Reading an interface on SUKH-1: a question-and-answer tutorial

A tryptophan lies exposed on a helix near the end of this target, a large, flat, greasy surface with a glutamate, a glutamine and an arginine close by. The target is SMI1/KNR4 family protein SUKH-1, from Actinomycetes, and the binder is a minibinder of three helices. Nothing here has been tested at the bench: the structures are computed, and each verdict is a structure predictor's own score for the modelled interface.

Target sequence: MAFSERTRWMGASPIHGWAGLDAEQRVHSCLALIADGITASPDELLGLDERAIQQVEDDQPVRLAEAYRCFLAGAGNGAGRFLQGSDVFHPRIIGVRGIAQELLDEQGLSLADDDRVILMHQGYQFDFLRGEGADPEVWSCSEGEVPERRYARFTDWLRANAEEQTNAWARLAPLYGKV

Starting design: MELPSFDWDELRELLEEARRSGDRELREAEREYIRRAVAAGSFEEYYLVHAEAYRDLSERIRRLRR

A model of the two together, with the target as the first chain:
């Protein structure tokens, strides 16, 4: 999101060899980063089985991209603190495309026929995949605004969120809920 | 020092209720919290805006329901 651009603290957890990784390897590397024992423990990465992934796919207008499908298989049922407050995980991800379309209707806009919504945050901000391929581009839209392309690939979106949130939770978790 | 905690699902319900409220001040509060969240420059600021929204909207809605 916008908060990760100019003031982003550069974490100490770079993913080695990123440019040379294929989409599946990129997803697995992001999940390993997320499973840092603070943002999520390894056992909090809860994947979806094929039946549940099919339910997610049936709610979208076209087949899911392979990289996104890989994410769902690894963490589509939960990932600890990662992306808390967003509808990203089953079952809440089902139906969010309709909510996103309602927000765009207020602007006289529509999702394209191949747009697959992968995140809805608190009813006011959503992210979606557009285009063909295993690792398509990601677009973002906040309520009242026009959708904008933010990432060239789904895996870039996943990495940006994984890095931002793991770095933030490393600083914040010692303070969270303490009495 | 503590980081405020809150239930994200409850916040979503509060934001939805505020958005559709007949009360203008509550609708305006919801719009302002969203604007602040979108404008946040860090995850920490972003989180704190949501925590503030949770506390404030909870109180405002409770008052209207009495």
């Amino acid at each position: 999101m916008a908060f990760s651009e100019r003031t982003r603290w550069m974490g100490a957890s770079p993913i080695h060899g990123w440019a040379g990784l294929d989409a599946e390897q990129r997803v697995h590397s992001c999940l390993a980063l997320i499973a840092d024992g603070i943002t999520a423990s390894p056992d909090e990465l809860l994947g979806l089985d094929e039946r549940a992934i099919q339910q997610v796919e049936d709610d979208q207008p076209v087949r899911l991209a392979e990289a996104y499908r890989c994410f769902l298989a690894g963490a589509g049922n939960g990932a600890g603190r990662f992306l808390q407050g967003s509808d990203v995980f089953h079952p809440r991800i089902i139906g969010v495309r309709g909510i996103a379309q309602e927000l765009l209707d207020e602007q006289g806009l529509s999702l394209a026929d191949d747009d697959r919504v992968i995140l809805m945050h608190q009813g006011y901000q959503f992210d979606f995949l557009r285009g063909e391929g295993a690792d398509p581009e990601v677009w973002s839209c906040s309520e009242g605004e026009v959708p904008e392309r933010r990432y060239a690939r789904f895996t870039d979106w996943l990495r940006a969120n994984a890095e931002e949130q793991t770095n933030a939770w490393a600083r914040l978790a010692p303070l969270y809920g303490k009495v | 020092m503590e980081l405020p905690s809150f239930d994200w699902d409850e916040l979503r319900e509060l934001l939805e209720e505020a958005r559709r409220s007949g009360d203008r001040e509550l609708r305006e509060a919801e719009r302002e919290y969203i604007r602040r969240a979108v404008a946040a420059g860090s995850f920490e600021e972003y989180y704190l805006v949501h925590a503030e929204a949770y506390r404030d909207l909870s109180e405002r809605i409770r008052r209207l329901r009495r």

The tryptophan is target Trp169. In the starting design, binder Leu3 (in the opening loop) and Phe43 (at the start of helix 3) both lie against it. Further along, binder Trp8, Leu11 and Leu15 on helix 1 cover target Gln122, while Ile34 and Val38 on helix 2 meet target Tyr124. Each trial below alters the best design so far, called the baseline. Try to answer each question before reading on.

1. Q: Three mutations arrive together: Trp8Thr and Leu11Tyr on helix 1, and Tyr47Phe on helix 3. Trp8 covers target Gln84, Gly85, His121 and Gln122, and its backbone hydrogen-bonds to Gln122. Leu11 also touches Gln122, and Tyr47 rests on target Tyr176. What becomes of the interface? A: The triple mutant is far inferior by the score, and the baseline stays. The model no longer settles on a reliable placement, so there are no new contacts to read. Threonine is much smaller than tryptophan and leaves less surface to bury, which may contribute, but the three mutations are not separated.

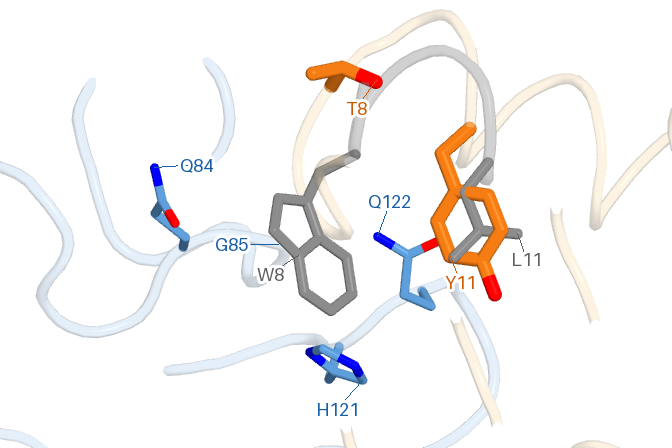
Trp8Thr and Leu11Tyr laid onto the earlier pose, near target Gln84, Gly85, His121 and Gln122, with the old side chain gray, the new one orange and the target blue. Here and below, any dashes link polar atoms that lie close in one sampled model; the text counts only contacts that most of the models share.

2. Q: Trp8 changes again, now as Trp8Glu, alongside Arg31Pro on helix 2 and Tyr47Met on helix 3. Arg31 forms a salt bridge with target Glu143; Trp8 and Tyr47 have the contacts described above. How does this combination fare? A: It is predicted to bind far worse, and the baseline is unchanged. Once more the binder has no dependable modelled position. Proline tends to disrupt a helix and cannot replace arginine's charge, a likely handicap, though Trp8 and Tyr47 change in the same trial and the blame cannot be divided.

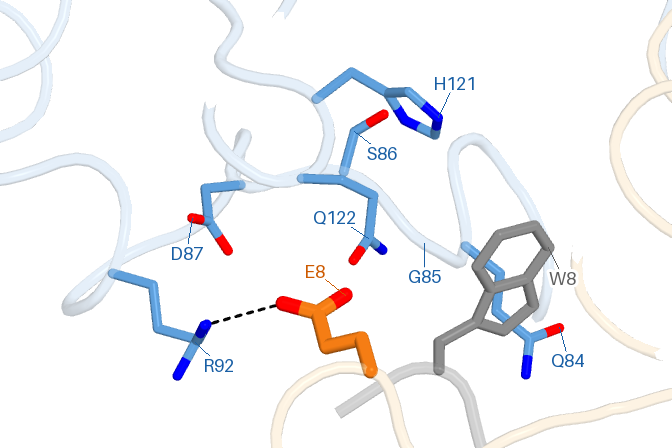
Trp8Glu near target Gln84, Gly85, Ser86, Asp87, Arg92, His121 and Gln122.

3. Q: A single mutation on helix 3: Tyr46Lys. Tyr46 lies against target Phe3 and His121 and hydrogen-bonds to His121. What does a long, charged side chain do here? A: By the score, the mutant is superior, and it becomes the new baseline. Yet Lys46 makes only slight contact with target His121 and Tyr124, while binder Val38 picks up contact with target Ser142. The listed contacts do not explain the gain, since the replaced tyrosine has more of them.

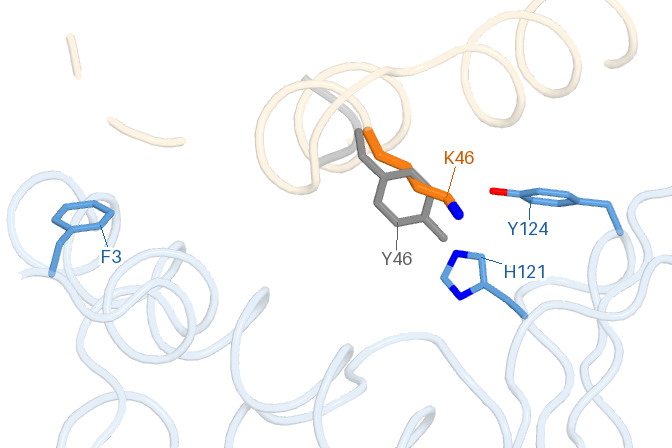
Tyr46Lys near target Phe3, His121 and Tyr124.

4. Q: Next come Ser42Met, in the loop before helix 3, and Glu44Asp, on the helix itself. Ser42 only grazes target Glu164. Glu44 rests on target Ala168 and Leu172 and forms a salt bridge with Arg171. Does the pair help or hurt? A: The double mutant is predicted to bind far worse, so the baseline holds. Its placement on the target is not reliably modelled. Aspartate keeps the negative charge but is shorter than glutamate, so it may serve Arg171 and Leu172 less well; the methionine could equally be responsible.

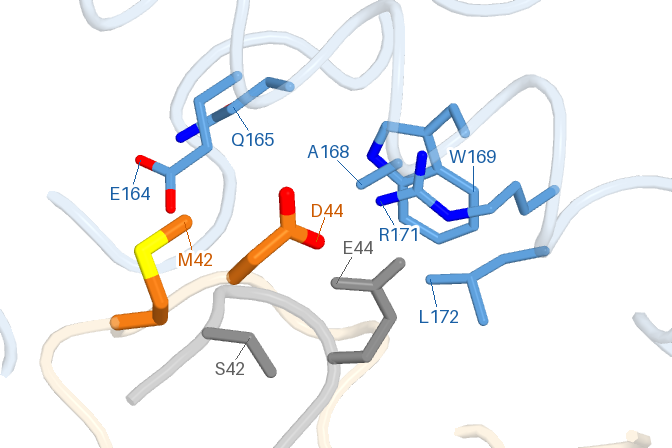
Glu44Asp and Ser42Met laid onto the earlier pose, near target Glu164, Gln165, Ala168, Trp169, Arg171 and Leu172.

5. Q: Three mutations now: Glu2Gly in the opening loop, Arg24Glu on helix 2 and Lys46His on helix 3. Glu2 touches target Lys178, Arg24 has no steady contact with the target, and Lys46 lightly meets target His121 and Tyr124. What is the combined effect? A: The trio is superior by the score and becomes the baseline. His46 now lies against target Met1, Phe3 and His121 and hydrogen-bonds to Tyr124. Gly2 keeps only faint contact with the target's tail, Glu24 still has none, Leu3 gains a backbone-to-backbone hydrogen bond with target Lys178, and Phe43 reaches target Phe3. An aromatic, polar histidine plausibly suits this mixed patch, but no trial isolates it.

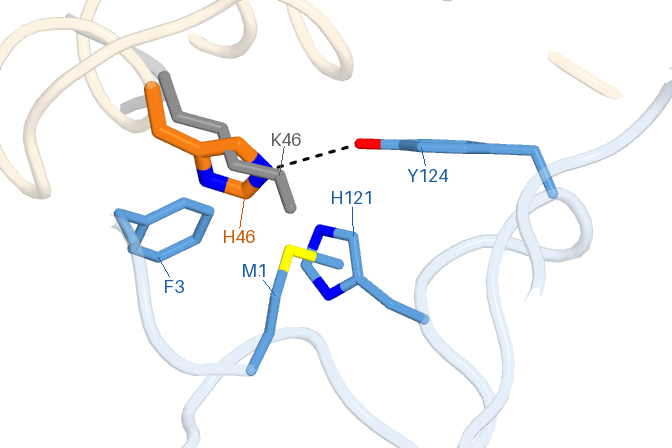
Lys46His near target Met1, Phe3, His121 and Tyr124.

6. Q: Two mutations at charged positions: Arg12Tyr on helix 1 and Glu30Arg on helix 2. Arg12 pairs with target Asp87 but sits close to target Arg92, which has the same charge; it also touches Gln122 and hydrogen-bonds to it through its backbone. Glu30 lies near target Glu143, again a matching charge. Where does the score go? A: The pair is predicted to bind better and is carried forward as the baseline. Tyr12 keeps the backbone hydrogen bond and rests on Gln122 and Gly123, while Arg30 forms a salt bridge with Glu143. Some contacts disappear: Arg19 with Glu143, Ala37 with Tyr124 and Val38 with Ser142. Replacing repulsion with attraction at position 30 is a likely benefit, though the two mutations are not tested apart.

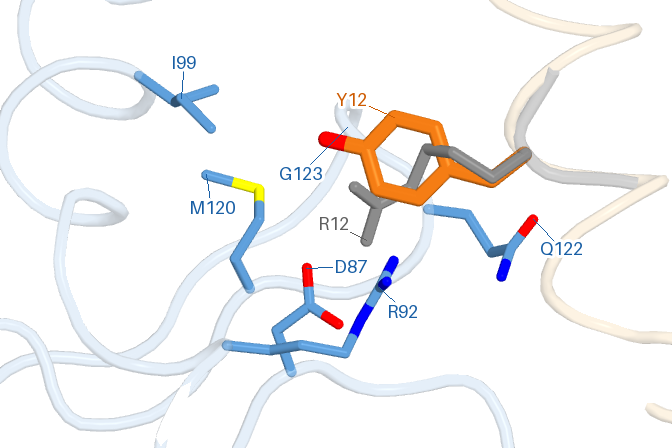
Arg12Tyr near target Asp87, Arg92, Ile99, Met120, Gln122 and Gly123.

7. Q: One mutation at the tryptophan patch: Phe43Asp. Phe43 lies against target Phe3, Gln165, Ala168, Trp169 and Leu172. What follows when the ring gives way to a small acid? A: The mutant is inferior by the score, and the baseline remains. Asp43 touches only Ala168 and sits near target Glu164, which is also negative. Leu3 loses its contact with Trp169 and His46 its contact with Phe3, although Tyr47 gains one with Tyr176. Because this mutation stands alone, the loss belongs to it, and an acid beside a greasy surface and another acid is a reasonable explanation.

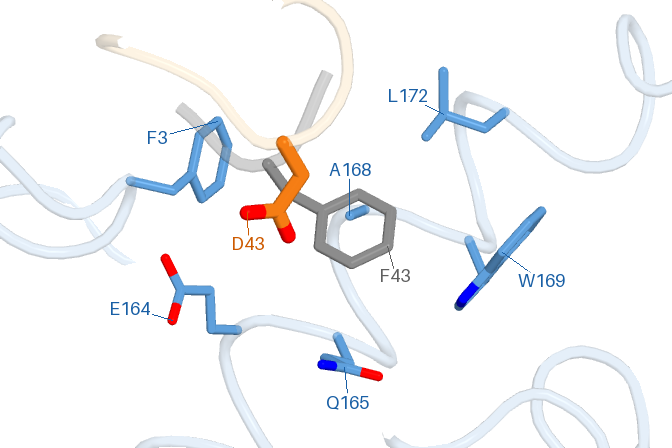
Phe43Asp near target Phe3, Glu164, Gln165, Ala168, Trp169 and Leu172.

8. Q: Gly41Phe puts a large ring in the loop between helices 2 and 3. Gly41 has only a passing contact with target Phe3. Does the added bulk find a partner? A: The score hardly moves, so the baseline is kept. Phe41 has no steady contact with the target, which fits the neutral result: greasy surface that meets nothing has little to offer.

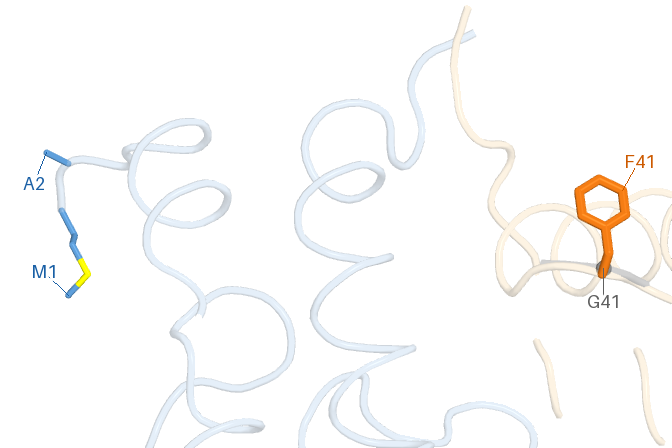
Gly41Phe near target Met1 and Ala2.

9. Q: Pro4Ala in the opening loop joins Ile34Trp on helix 2. Pro4 lightly meets target Lys178, and Ile34 lies against target Tyr124. What does the larger aromatic do? A: The double mutant is predicted to bind far worse, leaving the baseline in place. Trp34 touches both Gln122 and Tyr124, and Tyr12 gains hydrogen bonds to Gln122 and to the backbone of Gly85. But the whole binder shifts, and Leu3 loses Trp169, Leu172 and its backbone bond with Leu175. Tryptophan's extra bulk may force that shift, though Pro4Ala could share in it.

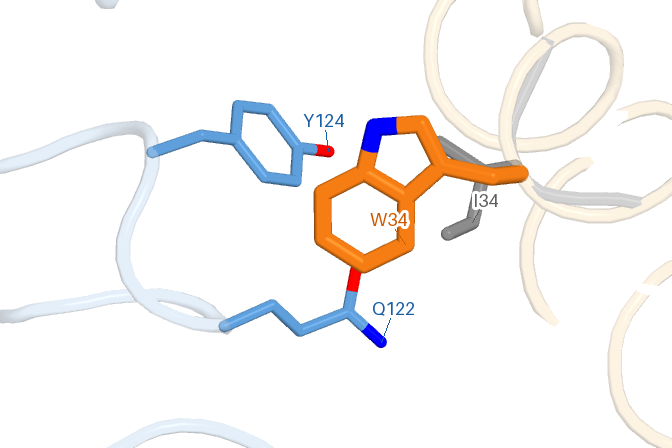
Ile34Trp near target Gln122 and Tyr124, with the old binder laid onto the new pose.

10. Q: Tyr12Arg and Glu16Arg on helix 1 are combined with Ile61Leu on helix 3. Tyr12 rests on target Gln122 and Gly123 and bonds to Gln122 through its backbone; Glu16 grazes Gly123; Ile61 has no steady contact with the target. Which way does the score lean? A: Neither way: the trio comes out level with the baseline, which stays. Arg12 keeps the backbone bond and pairs with target Asp87, but lies against Arg92. Arg16 and Leu61 make no steady contact. Attraction to Asp87 and repulsion from Arg92 may roughly cancel.

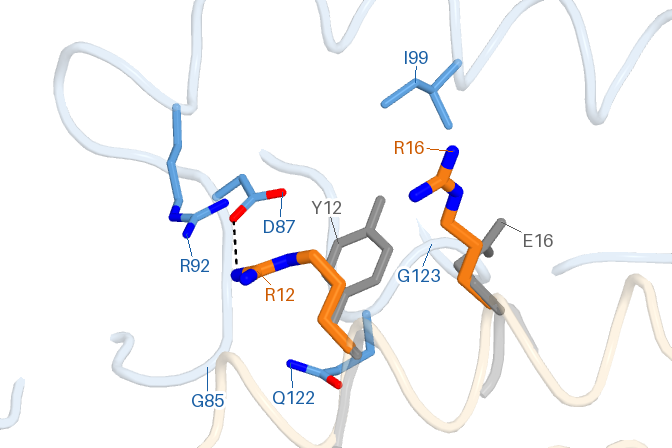
Tyr12Arg and Glu16Arg near target Gly85, Asp87, Arg92, Ile99, Gln122 and Gly123.

11. Q: Helix 1 now takes Tyr12Met and Leu15Ile. Tyr12 has the contacts just described, and Leu15 lies against target Gln122. Do these uncharged replacements matter? A: There is no real difference by the score, and the baseline is retained. Met12 keeps its backbone bond and its contact with Gln122, losing only Gly123, and Ile15 still touches Gln122. Similar size and greasiness probably preserve most of what was there.

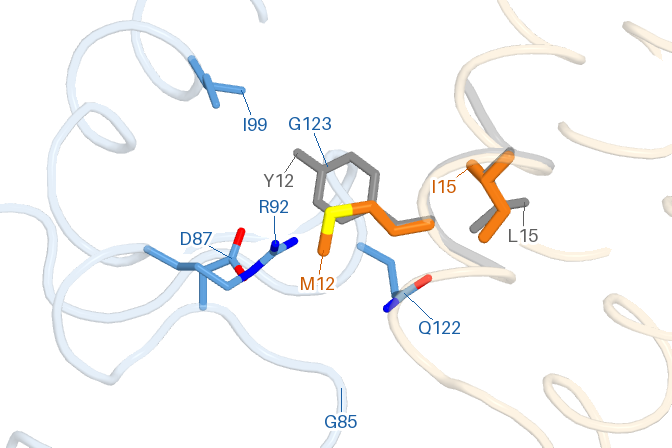
Tyr12Met and Leu15Ile near target Gly85, Asp87, Arg92, Ile99, Gln122 and Gly123.

12. Q: A lone charge reversal on helix 1: Arg19Asp. In the baseline, Arg19 has no steady contact with the target, though in the starting design it pairs with target Glu106 and Glu143. What is the consequence? A: The mutant is far inferior by the score, and the baseline stands. Asp19 has no steady contact either, while Leu3, far away in the opening loop, loses its packing on Leu175 and its backbone bonds with Leu175 and Gly177. The contacts do not directly explain so large a drop; a negative charge facing an acidic part of the target is one possible reason.

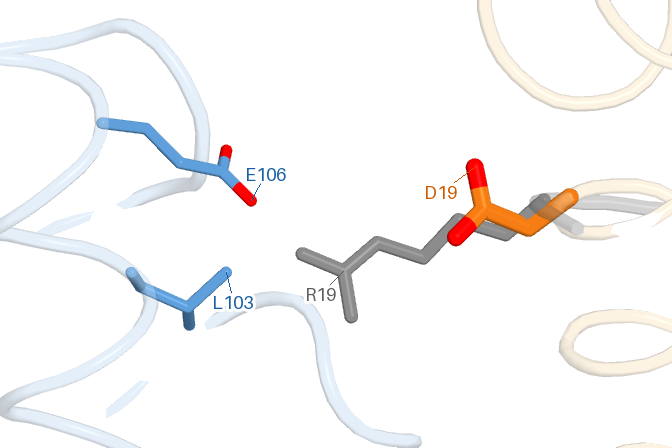
Arg19Asp near target Leu103 and Glu106.

13. Q: Tyr12Arg returns, this time with Ile34Val on helix 2. Tyr12 touches Gln122 and Gly123, and Ile34 touches Tyr124. What does the slightly smaller residue at 34 do in this company? A: The result is a tie, so the baseline does not change. Arg12 again pairs with Asp87 and crowds Arg92, and Val34 still rests on Tyr124. Ala37 gains contact with Tyr124, Val38 with Ser142, and His46 a hydrogen bond to Tyr124. Valine is greasy like isoleucine, which may be enough here.

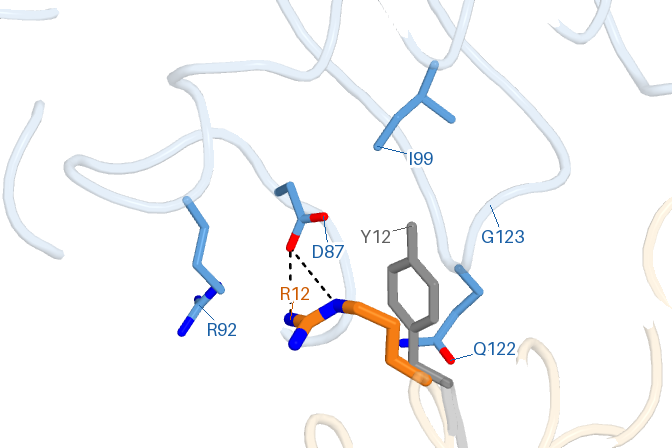
Tyr12Arg near target Asp87, Arg92, Ile99, Gln122 and Gly123.

14. Q: Three mutations span two helices: Asp9Ala on helix 1, with Phe43Asn and Tyr47Ile on helix 3. Asp9 forms a salt bridge with target Arg92, Phe43 covers the patch around Trp169, and Tyr47 lightly meets Tyr176. How does the set score? A: It is predicted to bind far worse, and the baseline is kept. Ala9 has no steady contact, Asn43 only grazes Ala168 and Arg171, and Ile47 moves onto Trp169. His46 gains a hydrogen bond to His121, but Leu3 loses backbone bonds with Gly177 and Lys178, and Ser5 loses Tyr176. A missing salt bridge and a polar residue on a greasy patch are both plausible causes, and the trial cannot weigh them.

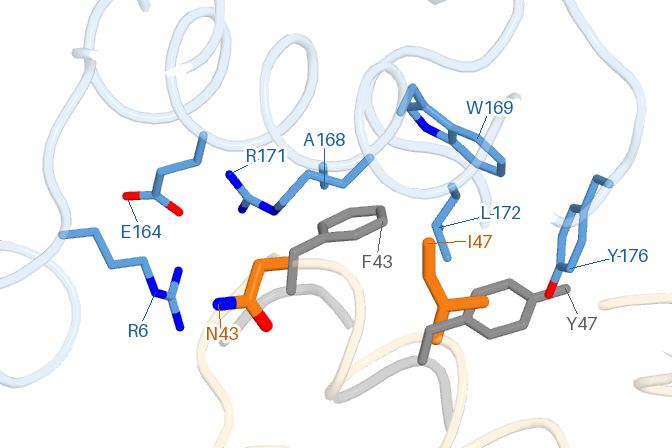
Phe43Asn and Tyr47Ile near target Arg6, Glu164, Ala168, Trp169, Arg171, Leu172 and Tyr176.

15. Q: Ser5Thr in the opening loop accompanies Phe43Leu on helix 3. Ser5 rests on target Tyr176, and Phe43 covers Phe3, Gln165, Ala168, Trp169 and Leu172. Is a greasy side chain without a ring enough? A: The score is about the same, and the baseline is not replaced. Thr5 still touches Tyr176. Leu43 holds Gln165, Ala168 and Trp169 but lets go of Phe3 and Leu172, while Tyr47 gains Tyr176. Leucine's greasy character probably keeps the core of the contact.

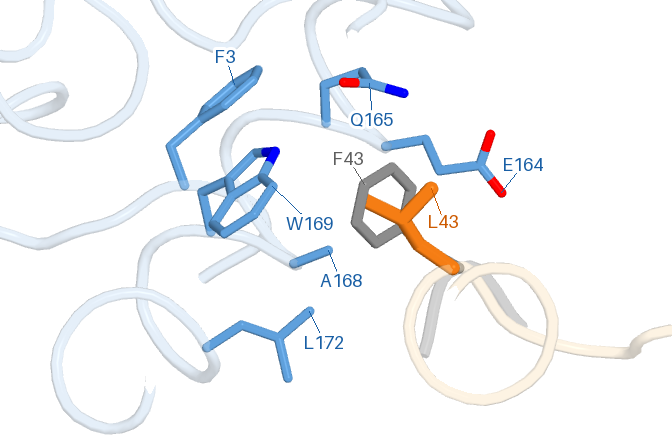
Phe43Leu near target Phe3, Glu164, Gln165, Ala168, Trp169 and Leu172.

The overall best is therefore the baseline set in trial 6. It differs from the starting design by Glu2Gly, Arg12Tyr, Arg24Glu, Glu30Arg and Tyr46His, and is predicted to bind far better than that start, with a confidently modelled interface.

Final design: MGLPSFDWDELYELLEEARRSGDEELREARREYIRRAVAAGSFEEHYLVHAEAYRDLSERIRRLRR

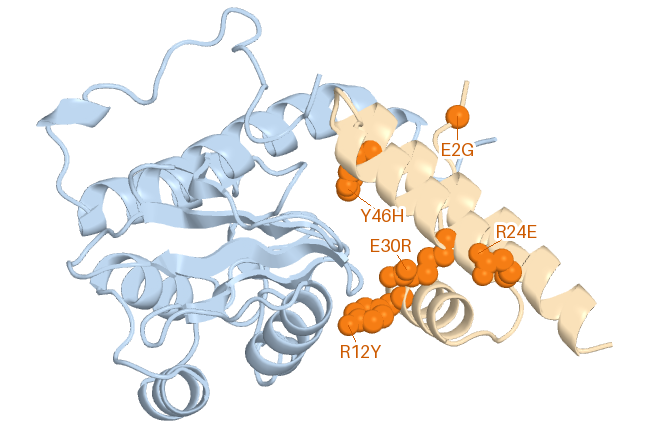
The whole final complex, with the target pale blue, the binder pale orange and the side chains that differ from the start shown as orange spheres.

What does this target want from a binder? Around target Trp169, the predictions favor a greasy side chain at position 43: phenylalanine and leucine score alike, aspartate alone is worse, and asparagine appears only in a failing combination. Leu3 works beside it, touching Trp169, Leu172, Leu175 and Tyr176 and bonding through its backbone to the target's tail. Leu3 is never mutated, but its contacts weaken in several of the losing trials, so it is sensible to leave it alone.

Around target Gln122, the predictions favor keeping Trp8, although both of its replacements come with changes at Tyr47 and others. Position 12 is tolerant: tyrosine, methionine and arginine score about equally in the combinations tried. At position 34, isoleucine or valine suits Tyr124, while tryptophan coincides with a shifted pose and a much worse score.

Charge deserves care. Arginine at position 30 faces target Glu143 and is part of a winning pair, and Asp9 matches target Arg92, though its loss is tested only in company. Arg19 should stay, since reversing its charge alone is very costly even without a visible contact. Position 46 favors lysine over tyrosine, and histidine arrives with a further gain, for reasons the contacts only partly show.

The things to avoid are acids on the Trp169 patch, negative charge at position 19 and oversized residues at position 34. Bulk that reaches no target surface, as at position 41, brings no predicted benefit.